# Side-chain swaps in an antibody Fv directed at an AbiEi family antitoxin domain

Target, a type IV toxin-antitoxin system AbiEi family antitoxin domain-containing protein from Actinomycetes: MKEEVFVSFRYRRGRKHRNDKLWDIAVEQYGYVTTRDARTIGAGAIDLTKLAHRGQLSRAAHGVYRFDQLPVTARDEFMLAVLWTGSPRAALGHDTALAVYGLCDINPNKIHLVVPKENRIRRSGGEYYVLHHDDLDAEQIGWWEGIPTVAVPTAIDQGIQSGVPSGPLEQAISNARAVGRLTDEQHSRLVRSLEERA

Starting Fv: VH: QITLKESGPTLVKPTQTLTLTCTVSGFSLSKGHVNWIRQPPGKALEWLGVIGPSGSTDYNAAFMSRLTITKDNSKNQVVLTMNNMDPVDTATYYCARLPWGSETGGAFYWGQGTLVTVSS VL: DIQMTQSPSSLSASVGDRVTITCKASQDIESDLAWYQQKPGKAPKLLIYDAAFWATGVPDRFSGSGYGTDFTFTISSLQPEDIATYFCQQYDSISTTFGQGTKLEIK

Here is the predicted structure of the unmutated complex.
């Protein structure tokens, strides 16, 4: 490495270190980085916008960007939905949670999200999302493939309350019990709740 | 299961360089962050630094002049190097996955820790 | 750097008591705060993240609350096994910092 290149490389190295920190966040987050994430490394929304103008990021939603070089998966759209809300307490819920856990035959047309009741989401781009406002307890929030998702018993409760047909719900209760996702008490409560709905 | 385990010398002489190795399992170093933290006996935890998937690092300003964190992804090892050790650097040293960012996505784990004594 | 000021530094309480510990951040960290329990001779154990969310397997007598700069950790009914040091951690910055800890003893 020549001496002239050393000076130029040192200057670009400082900028490269910031991009590497954003990249490292995105690696853990399905390729996405948000303006909130940028703040944690001392960067801001303008820095993400500049990277997108240079073609280093693609804008995926308001305040959400993606490193397109990172691997694409079928799960990406679910993480994007959570990040789109801008809420650190958003989670996949209802029909979507039932579907992603694979506990019953359900195929929602939209991604169902749960956010706290006080969250007022004024962002555009939510036409393929269904927002549910509910103040869930921490034990009702779980994780699916690193994506915030309501816990299995909660997903079934939500389906019961929202009118998902009894066939899929019976399937979900039986399968969740068989794979150890329900305690005996939870199983009995969910069976009773479904029966009482009728 | 995610595990982290610290290894290295338990006794270091003043002015010597400390080298500690964190061996990880249950996740890939090309996809996860690893932190180093220390705790002097009877005192508060001190964050030392972090290394990310790309090898990008951040250090506590108080230690950055004598601290280096490196890794070898193929060996699942993260290495802490701290120069010019002093008796006040006597502490239990931990490697850990900590809560971080807007989406934490996983389990948070600490190694069991290794006590490093700096004395003549 | 974000400073975490934790109080009290120590406290003594009886089994069944309600215990409250606070952390104050030097700047707005939203809800990027964790609480840990560390028993003598052991590594820290995460109890609460995102200010109020339980880690897996944490008893419901432990709770957290707060947003912005002021955060509270509560043990609703102290048990003998809760003797430990408790501390907070901000992770709003990649340069994470810890509170100095609160040593909890049983009377």
């Amino acid at each position: 490495m020549k001496e002239e290149v050393f000076v130029s490389f040192r200057y670009r190295r400082g900028r490269k270190h910031r991009n590497d920190k954003l990249w490292d966040i995105a690696v853990e987050q399905y390729g996405y980085v948000t303006t909130r994430d940028a703040r944690t490394i001392g960067a801001g929304a303008i820095d993400l916008t500049k990277l997108a103008h240079r073609g280093q990021l693609s804008r995926a939603a308001h305040g959400v960007y993606r490193f397109d070089q990172l691997p694409v998966t079928a799960r990406d759209e679910f993480m994007l939905a959570v990040l789109w809300t801008g809420s650190p307490r958003a989670a996949l819920g209802h029909d979507t949670a039932l579907a992603v856990y694979g506990l019953c035959d359900i195929n929602p047309n939209k991604i169902h999200l749960v956010v706290p009741k006080e969250n007022r989401i004024r962002r555009s781009g939510g036409e393929y999302y269904v927002l549910h406002h509910d103040d869930l307890d921490a034990e009702q929030i779980g994780w699916w493939e690193g994506i915030p998702t309501v816990a299995v018993p909660t997903a079934i409760d939500q389906g019961i309350q929202s009118g998902v047909p009894s066939g899929p719900l019976e399937q979900a209760i039986s399968n969740a019990r068989a794979v150890g996702r329900l305690t005996d008490e939870q199983h009995s409560r969910l069976v009773r709740s479904l029966e009482e709905r009728a | 299961q995610i595990t982290l385990k610290e290894s290295g010398p338990t006794l270091v002489k003043p002015t010597q360089t400390l080298t500690l190795t964190c061996t990880v399992s249950g996740f890939s170093l090309s996809k996860g962050h690893v932190n180093w933290i220390r705790q002097p006996p009877g005192k508060a935890l001190e964050w030392l630094g972090v290394i990310g998937p790309s090898g990008s690092t951040d250090y506590n300003a108080a230690f950055m002049s004598r601290l280096t964190i490196t890794k070898d992804n193929s060996k699942n090892q993260v290495v802490l190097t701290m120069n010019n050790m002093d008796p006040v650097d006597t502490a239990t040293y931990y490697c850990a996955r900590l809560p971080w960012g807007s989406e934490t996505g996983g389990a948070f784990y600490w190694g069991q820790g290794t006590l490093v004594t700096v004395s003549s | 750097d974000i400073q975490m000021t934790q109080s009290p530094s120590s406290l003594s309480a009886s089994v069944g008591d309600r215990v409250t510990i606070t952390c104050k951040a030097s700047q707005d960290i939203e809800s990027d705060l964790a609480w840990y329990q560390q028993k003598p001779g052991k590594a820290p154990k995460l109890l609460i993240y995102d200010a109020a969310f339980w880690a897996t397997g944490v008893p419901d007598r432990f709770s957290g609350s707060g947003y912005g700069t002021d955060f509270t950790f509560t043990i609703s009914s102290l048990q003998p096994e809760d003797i430990a040091t408790y501390f907070c951690q901000q992770y709003d910055s990649i340069s994470t910092t810890f509170g100095q800890g609160t040593k909890l003893e049983i009377k």

Residues are numbered sequentially along each chain, and those without a heavy-chain or light-chain label belong to the target. All structures and binding outcomes here are computed, not measured.

The site is largely helical. The heavy chain meets acidic D24 and E28, basic K21, and nonpolar I25 and V27. The light chain sets carboxylates against R36, R39 and R89. Both chains reach a more hydrophobic surface that includes M79, A138, I141, W143 and P148. Each variant is built on and compared with the reference, the best design so far, initially the starting Fv.

(1) Compared with the reference, the Fv carrying heavy-chain G105N + light-chain I94V shows a large loss of predicted affinity. In the reference, the glycine grazes W143 and G146, while the isoleucine rests on I41 and shares a backbone hydrogen bond with T40. The variant cannot be placed reliably on the target, and these contacts do not explain so large a loss. Neither swap is kept.

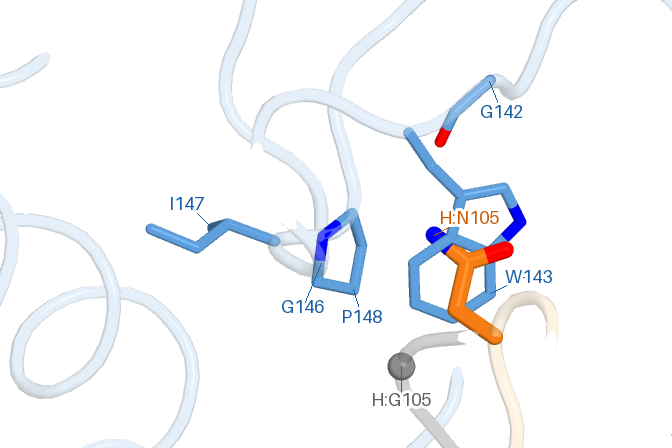
Heavy-chain G105N overlaid on the reference pose near W143, G146 and P148, with the old side chain gray, the new one orange and target residues blue. Only one of the repeated predictions is pictured each time, with dashes for its possible hydrogen bonds; some don't hold up in repeat predictions, and the text doesn't count them.

(2) Variant heavy-chain G52V + light-chain S93M behaves in the model as a severely compromised binder. The original glycine and serine make only marginal contact with D24 and T40, respectively, and no dependable complex emerges after the swaps. A branched valine may distort CDR-H2 where it meets D24, but its effect cannot be separated from the methionine's. The reference stands.

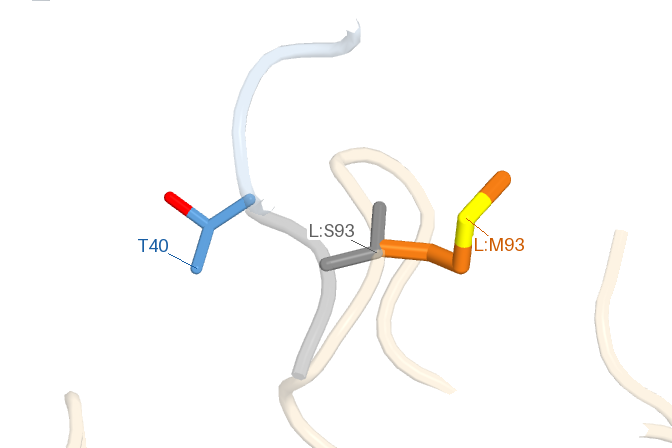
Light-chain S93M overlaid on the reference pose beside T40.

(3) Were the Fv to take on heavy-chain E103V, the predicted result would be a large improvement in binding. The CDR-H3 glutamate lies against M79, W143 and P148 without a salt bridge. Valine retains the packing with M79 and W143, and its backbone hydrogen-bonds to Q29. The likely benefit is that a charged group no longer has to shed water to occupy a nonpolar patch. This variant becomes the reference.

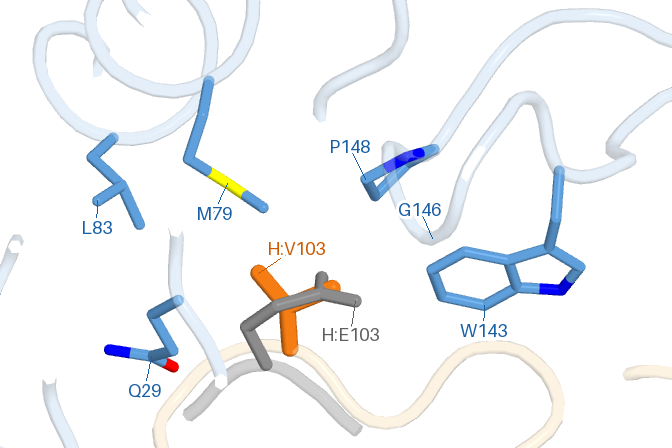
Heavy-chain E103V among Q29, M79, W143 and P148.

(4) Heavy-chain R97F + G101N, within CDR-H3, is predicted to strongly disfavor binding. The arginine forms a salt bridge with E28, and the glycine sits at the edge of R36 and D37. The variant has no trustworthy pose. Phenylalanine cannot replace the charge pair, and asparagine may restrict the loop, so either swap could contribute. Both are dropped.

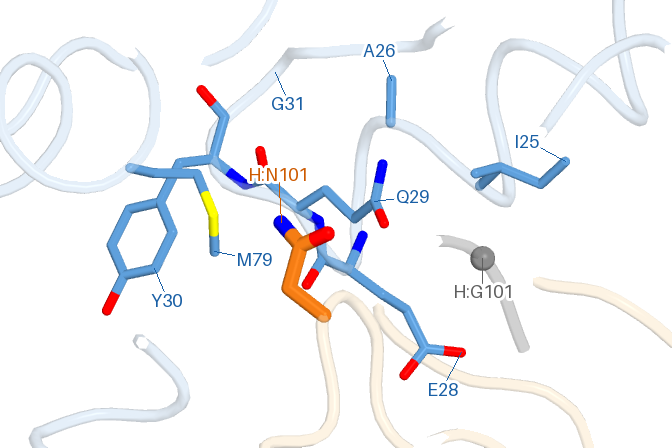
Heavy-chain G101N overlaid on the reference pose near I25, E28, Q29 and M79.

(5) If heavy-chain A107R + light-chain W54R is engineered into the Fv, the target is expected to find it a tighter partner. The alanine has no persistent target contact, whereas heavy-chain R107 reaches W143, a plausible fit because arginine lies well against aromatic rings. Light-chain R54 gives up most of the tryptophan's contact with A138, and light-chain Y49 now packs there. Neither swap can be credited alone, and both enter the reference.

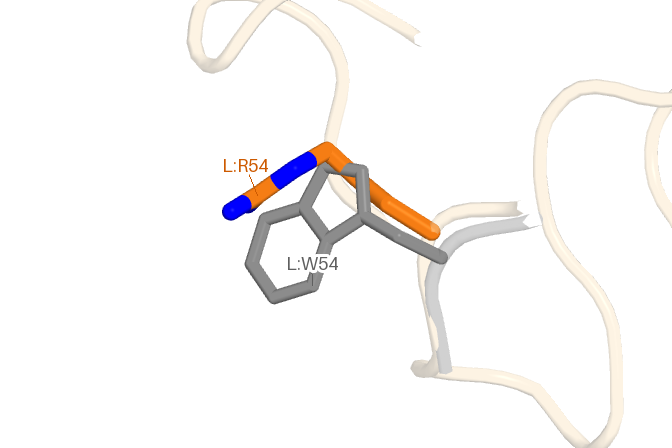
Light-chain W54R, with the earlier Fv overlaid on the new pose and no target residue close enough to draw.

(6) The Fv with heavy-chain T57W is a predicted hit comparable to the reference. The CDR-H2 threonine only brushes K21, while tryptophan lies against H17 and makes a backbone hydrogen bond to it. Neighboring heavy-chain S56 gains contacts with D20, K21 and D24, but light-chain Y49 leaves A138. The added contacts bring no net advantage, and the swap is not retained.

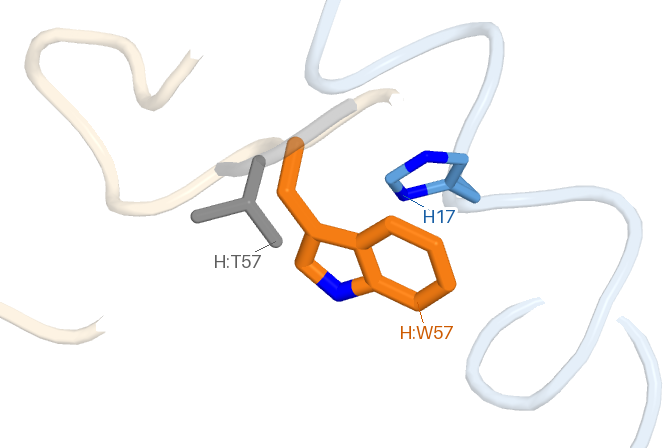
Heavy-chain T57W beside H17.

(7) Relative to the reference, the Fv carrying heavy-chain S102T + light-chain E30D shows essentially no change in predicted affinity. Threonine preserves the serine's backbone hydrogen bond to D37, adds bonds to Q29, T34 and D37, and touches L83. The shorter aspartate keeps the salt bridge to R39 but loses the one to R36, and light-chain I94 comes away from I41. Gains and losses may cancel. The reference is unchanged.

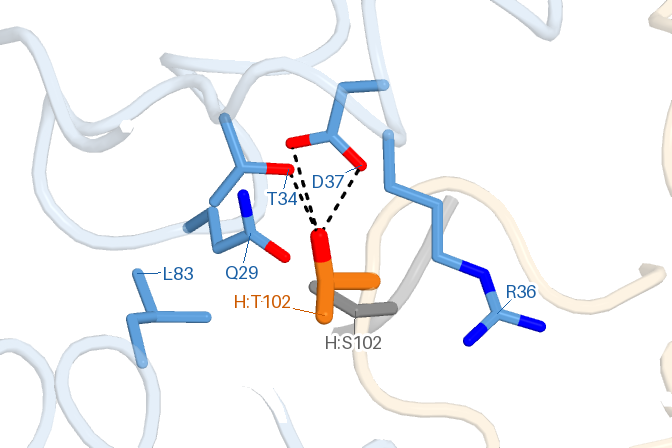
Heavy-chain S102T with Q29, T34, D37 and L83.

(8) Variant heavy-chain W100I + G105W behaves computationally as an improved binder. Isoleucine maintains the old tryptophan's packing against I25, though not against T40. Where glycine scarcely reaches W143, the new tryptophan lies on R89 and I141. Heavy-chain S102 also gains a backbone hydrogen bond to Q29 and light-chain E30 settles against R39, while light-chain Y49 loses A138. An indole suits both arginine and aliphatic neighbors, which may explain the gain, although neither swap is tested alone. Both are carried forward.

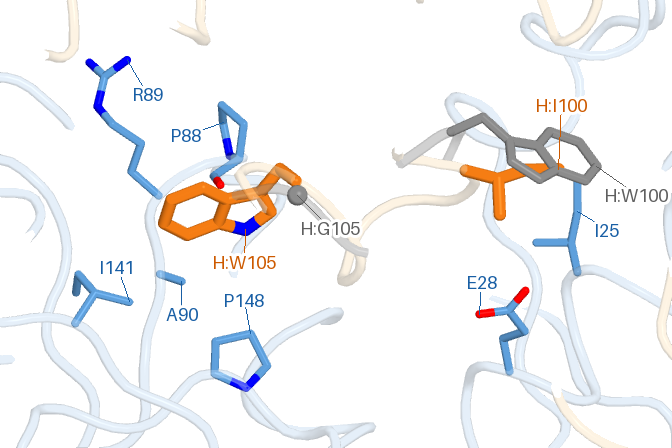
Heavy-chain W100I + G105W with I25, E28, R89 and I141.

(9) Were the Fv to adopt heavy-chain S56T + light-chain R54K, modelled binding would stay about the same. The serine skims D20 and D24, whereas threonine packs against D20, K21 and D24 and hydrogen-bonds to D24. Lysine, like the arginine it replaces, hardly engages A138. Heavy-chain W105 loses its packing with R89 and I141, possibly offsetting the new CDR-H2 contacts. The reference is retained.

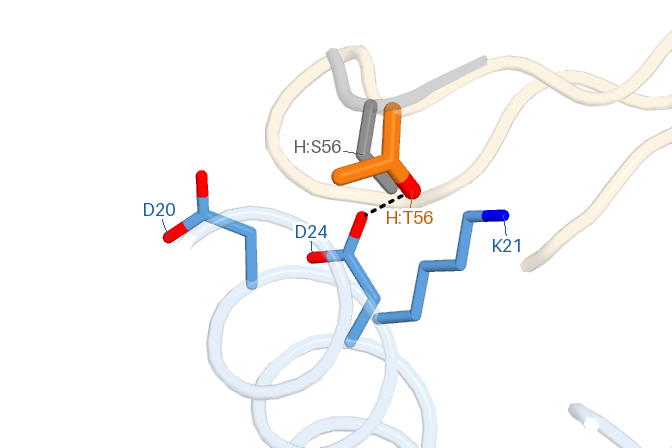
Heavy-chain S56T facing D20, K21 and D24.

(10) Heavy-chain R97E + I100D, within the binding region, strongly disfavors binding in the prediction. The swaps remove the arginine that pairs with E28 and the isoleucine that covers I25, and the resulting complex cannot be modelled with confidence. The new carboxylates would probably be repelled by E28 and make poor partners for I25. Their separate effects are unknown, and neither is kept.

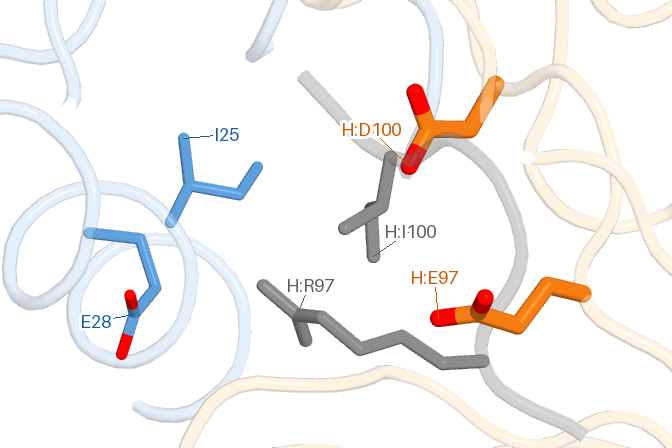
Heavy-chain R97E + I100D with I25 and E28.

(11) If light-chain S93D is built into the Fv, the target is expected to find it an essentially unchanged partner. The CDR-L3 serine has only glancing contact with T40, as does the aspartate with T40 and G42. The added charge forms no salt bridge and presumably stays solvated. The reference keeps serine.

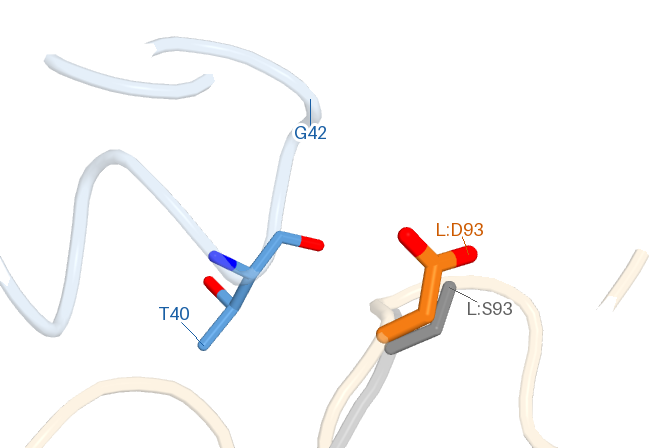
Light-chain S93D near T40 and G42.

(12) The Fv with heavy-chain K31Y + light-chain A55L is computed to be a hit on a par with the reference. Tyrosine rests on V27 as lysine does, suggesting that either side chain supplies enough nonpolar surface. Leucine, like alanine, stays at the fringe of A138. Heavy-chain I100 gains packing with E28, while light-chain E30 loses packing with R39. Neither swap is adopted.

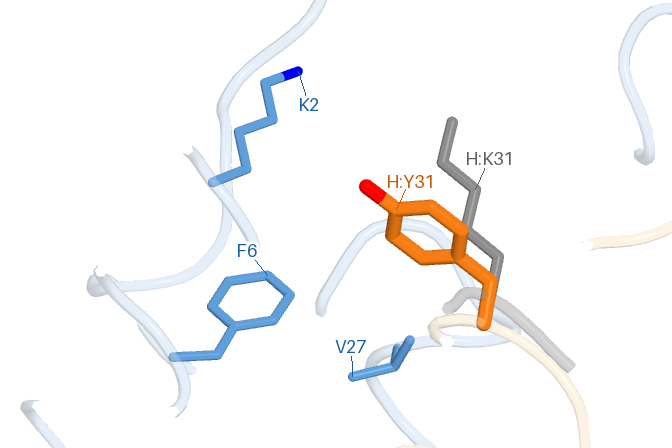
Heavy-chain K31Y with K2, F6 and V27.

(13) In comparison to the reference, the Fv carrying heavy-chain S56H shows about the same predicted affinity. Serine lightly contacts D20 and D24, whereas histidine hydrogen-bonds to H17 and lies against H17, D20 and K21. The contacts do not explain why this closer fit yields no gain. The reference stands.

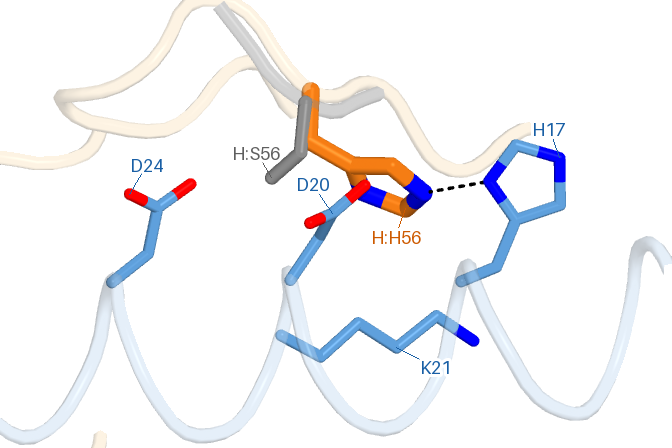
Heavy-chain S56H among H17, D20, K21 and D24.

(14) Variant heavy-chain S30T + light-chain I94N behaves in the model as a binder equivalent to the reference. Threonine, like serine, only grazes V27. Asparagine gives up the packing against I41 but preserves the backbone-to-backbone hydrogen bond with T40. Heavy-chain S56 gains contacts with D20 and D24, and light-chain E30 no longer packs against R39. The I41 contact appears dispensable in this setting. The swaps are not carried forward.

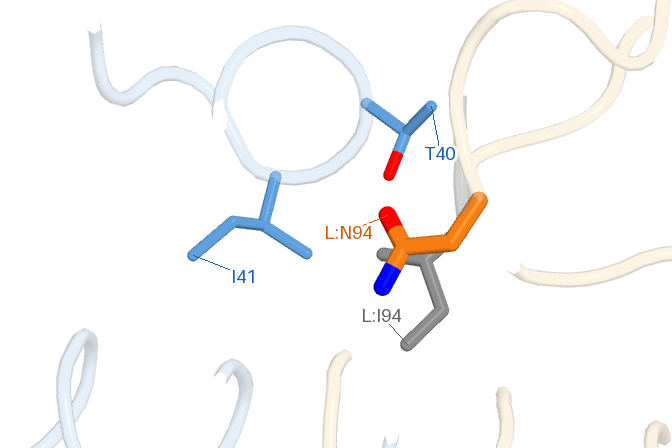
Light-chain I94N beside T40 and I41.

The best design overall is variant 8, which carries heavy-chain W100I + E103V + G105W + A107R and light-chain W54R. Its predicted binding is far better than that of the starting Fv, and its interface is modelled with confidence.

Final Fv: VH: QITLKESGPTLVKPTQTLTLTCTVSGFSLSKGHVNWIRQPPGKALEWLGVIGPSGSTDYNAAFMSRLTITKDNSKNQVVLTMNNMDPVDTATYYCARLPIGSVTWGRFYWGQGTLVTVSS VL: DIQMTQSPSSLSASVGDRVTITCKASQDIESDLAWYQQKPGKAPKLLIYDAAFRATGVPDRFSGSGYGTDFTFTISSLQPEDIATYFCQQYDSISTTFGQGTKLEIK

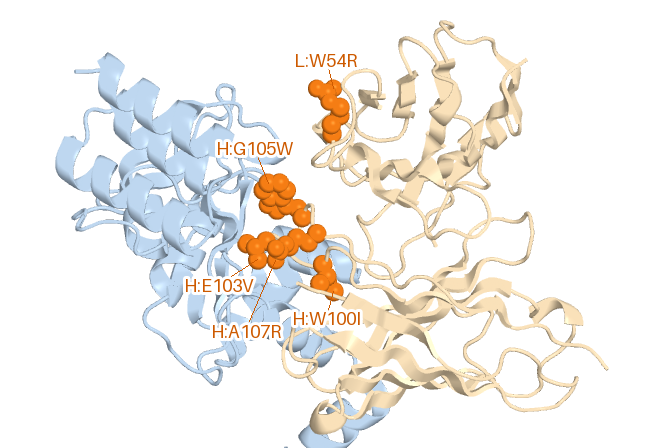
The whole final complex, with the target pale blue, the Fv pale orange and side chains that differ from the start as orange spheres.

The predictions favor a CDR-H3 that matches the target's nonpolar surfaces. The clearest evidence is at heavy-chain position 103, where replacing glutamate with a small hydrophobic side chain is enough for a large gain. In the final complex this valine lies against P148. Also favored are an aliphatic residue at heavy-chain 100 for I25, a large aromatic at heavy-chain 105 for R89 and I141, and arginine at heavy-chain 107 for W143, although each is supported only by paired swaps.

Around this core, the favored design pairs opposite charges: heavy-chain R97 with E28, heavy-chain D58 with K21, light-chain E30, D32 and D92 with the R36 and R39 patch, and light-chain D50 with R89. Polar side chains at heavy-chain H33, S54 and S102 hydrogen-bond to E28, D24 and D37, respectively, and the backbone of light-chain I94 holds T40. Several of these positions are never varied, so their importance is inferred from the structure.

The predictions argue against removing heavy-chain R97, placing acidic groups near I25 and E28, or introducing heavy-chain G52V or G101N, with the caveat that all these losses come from double swaps. The pairing of heavy-chain G105N with light-chain I94V is also disfavored, though both positions accept other residues. The swaps tried at heavy-chain 30, 31, 56 and 57 bring no predicted benefit, even when they add contacts.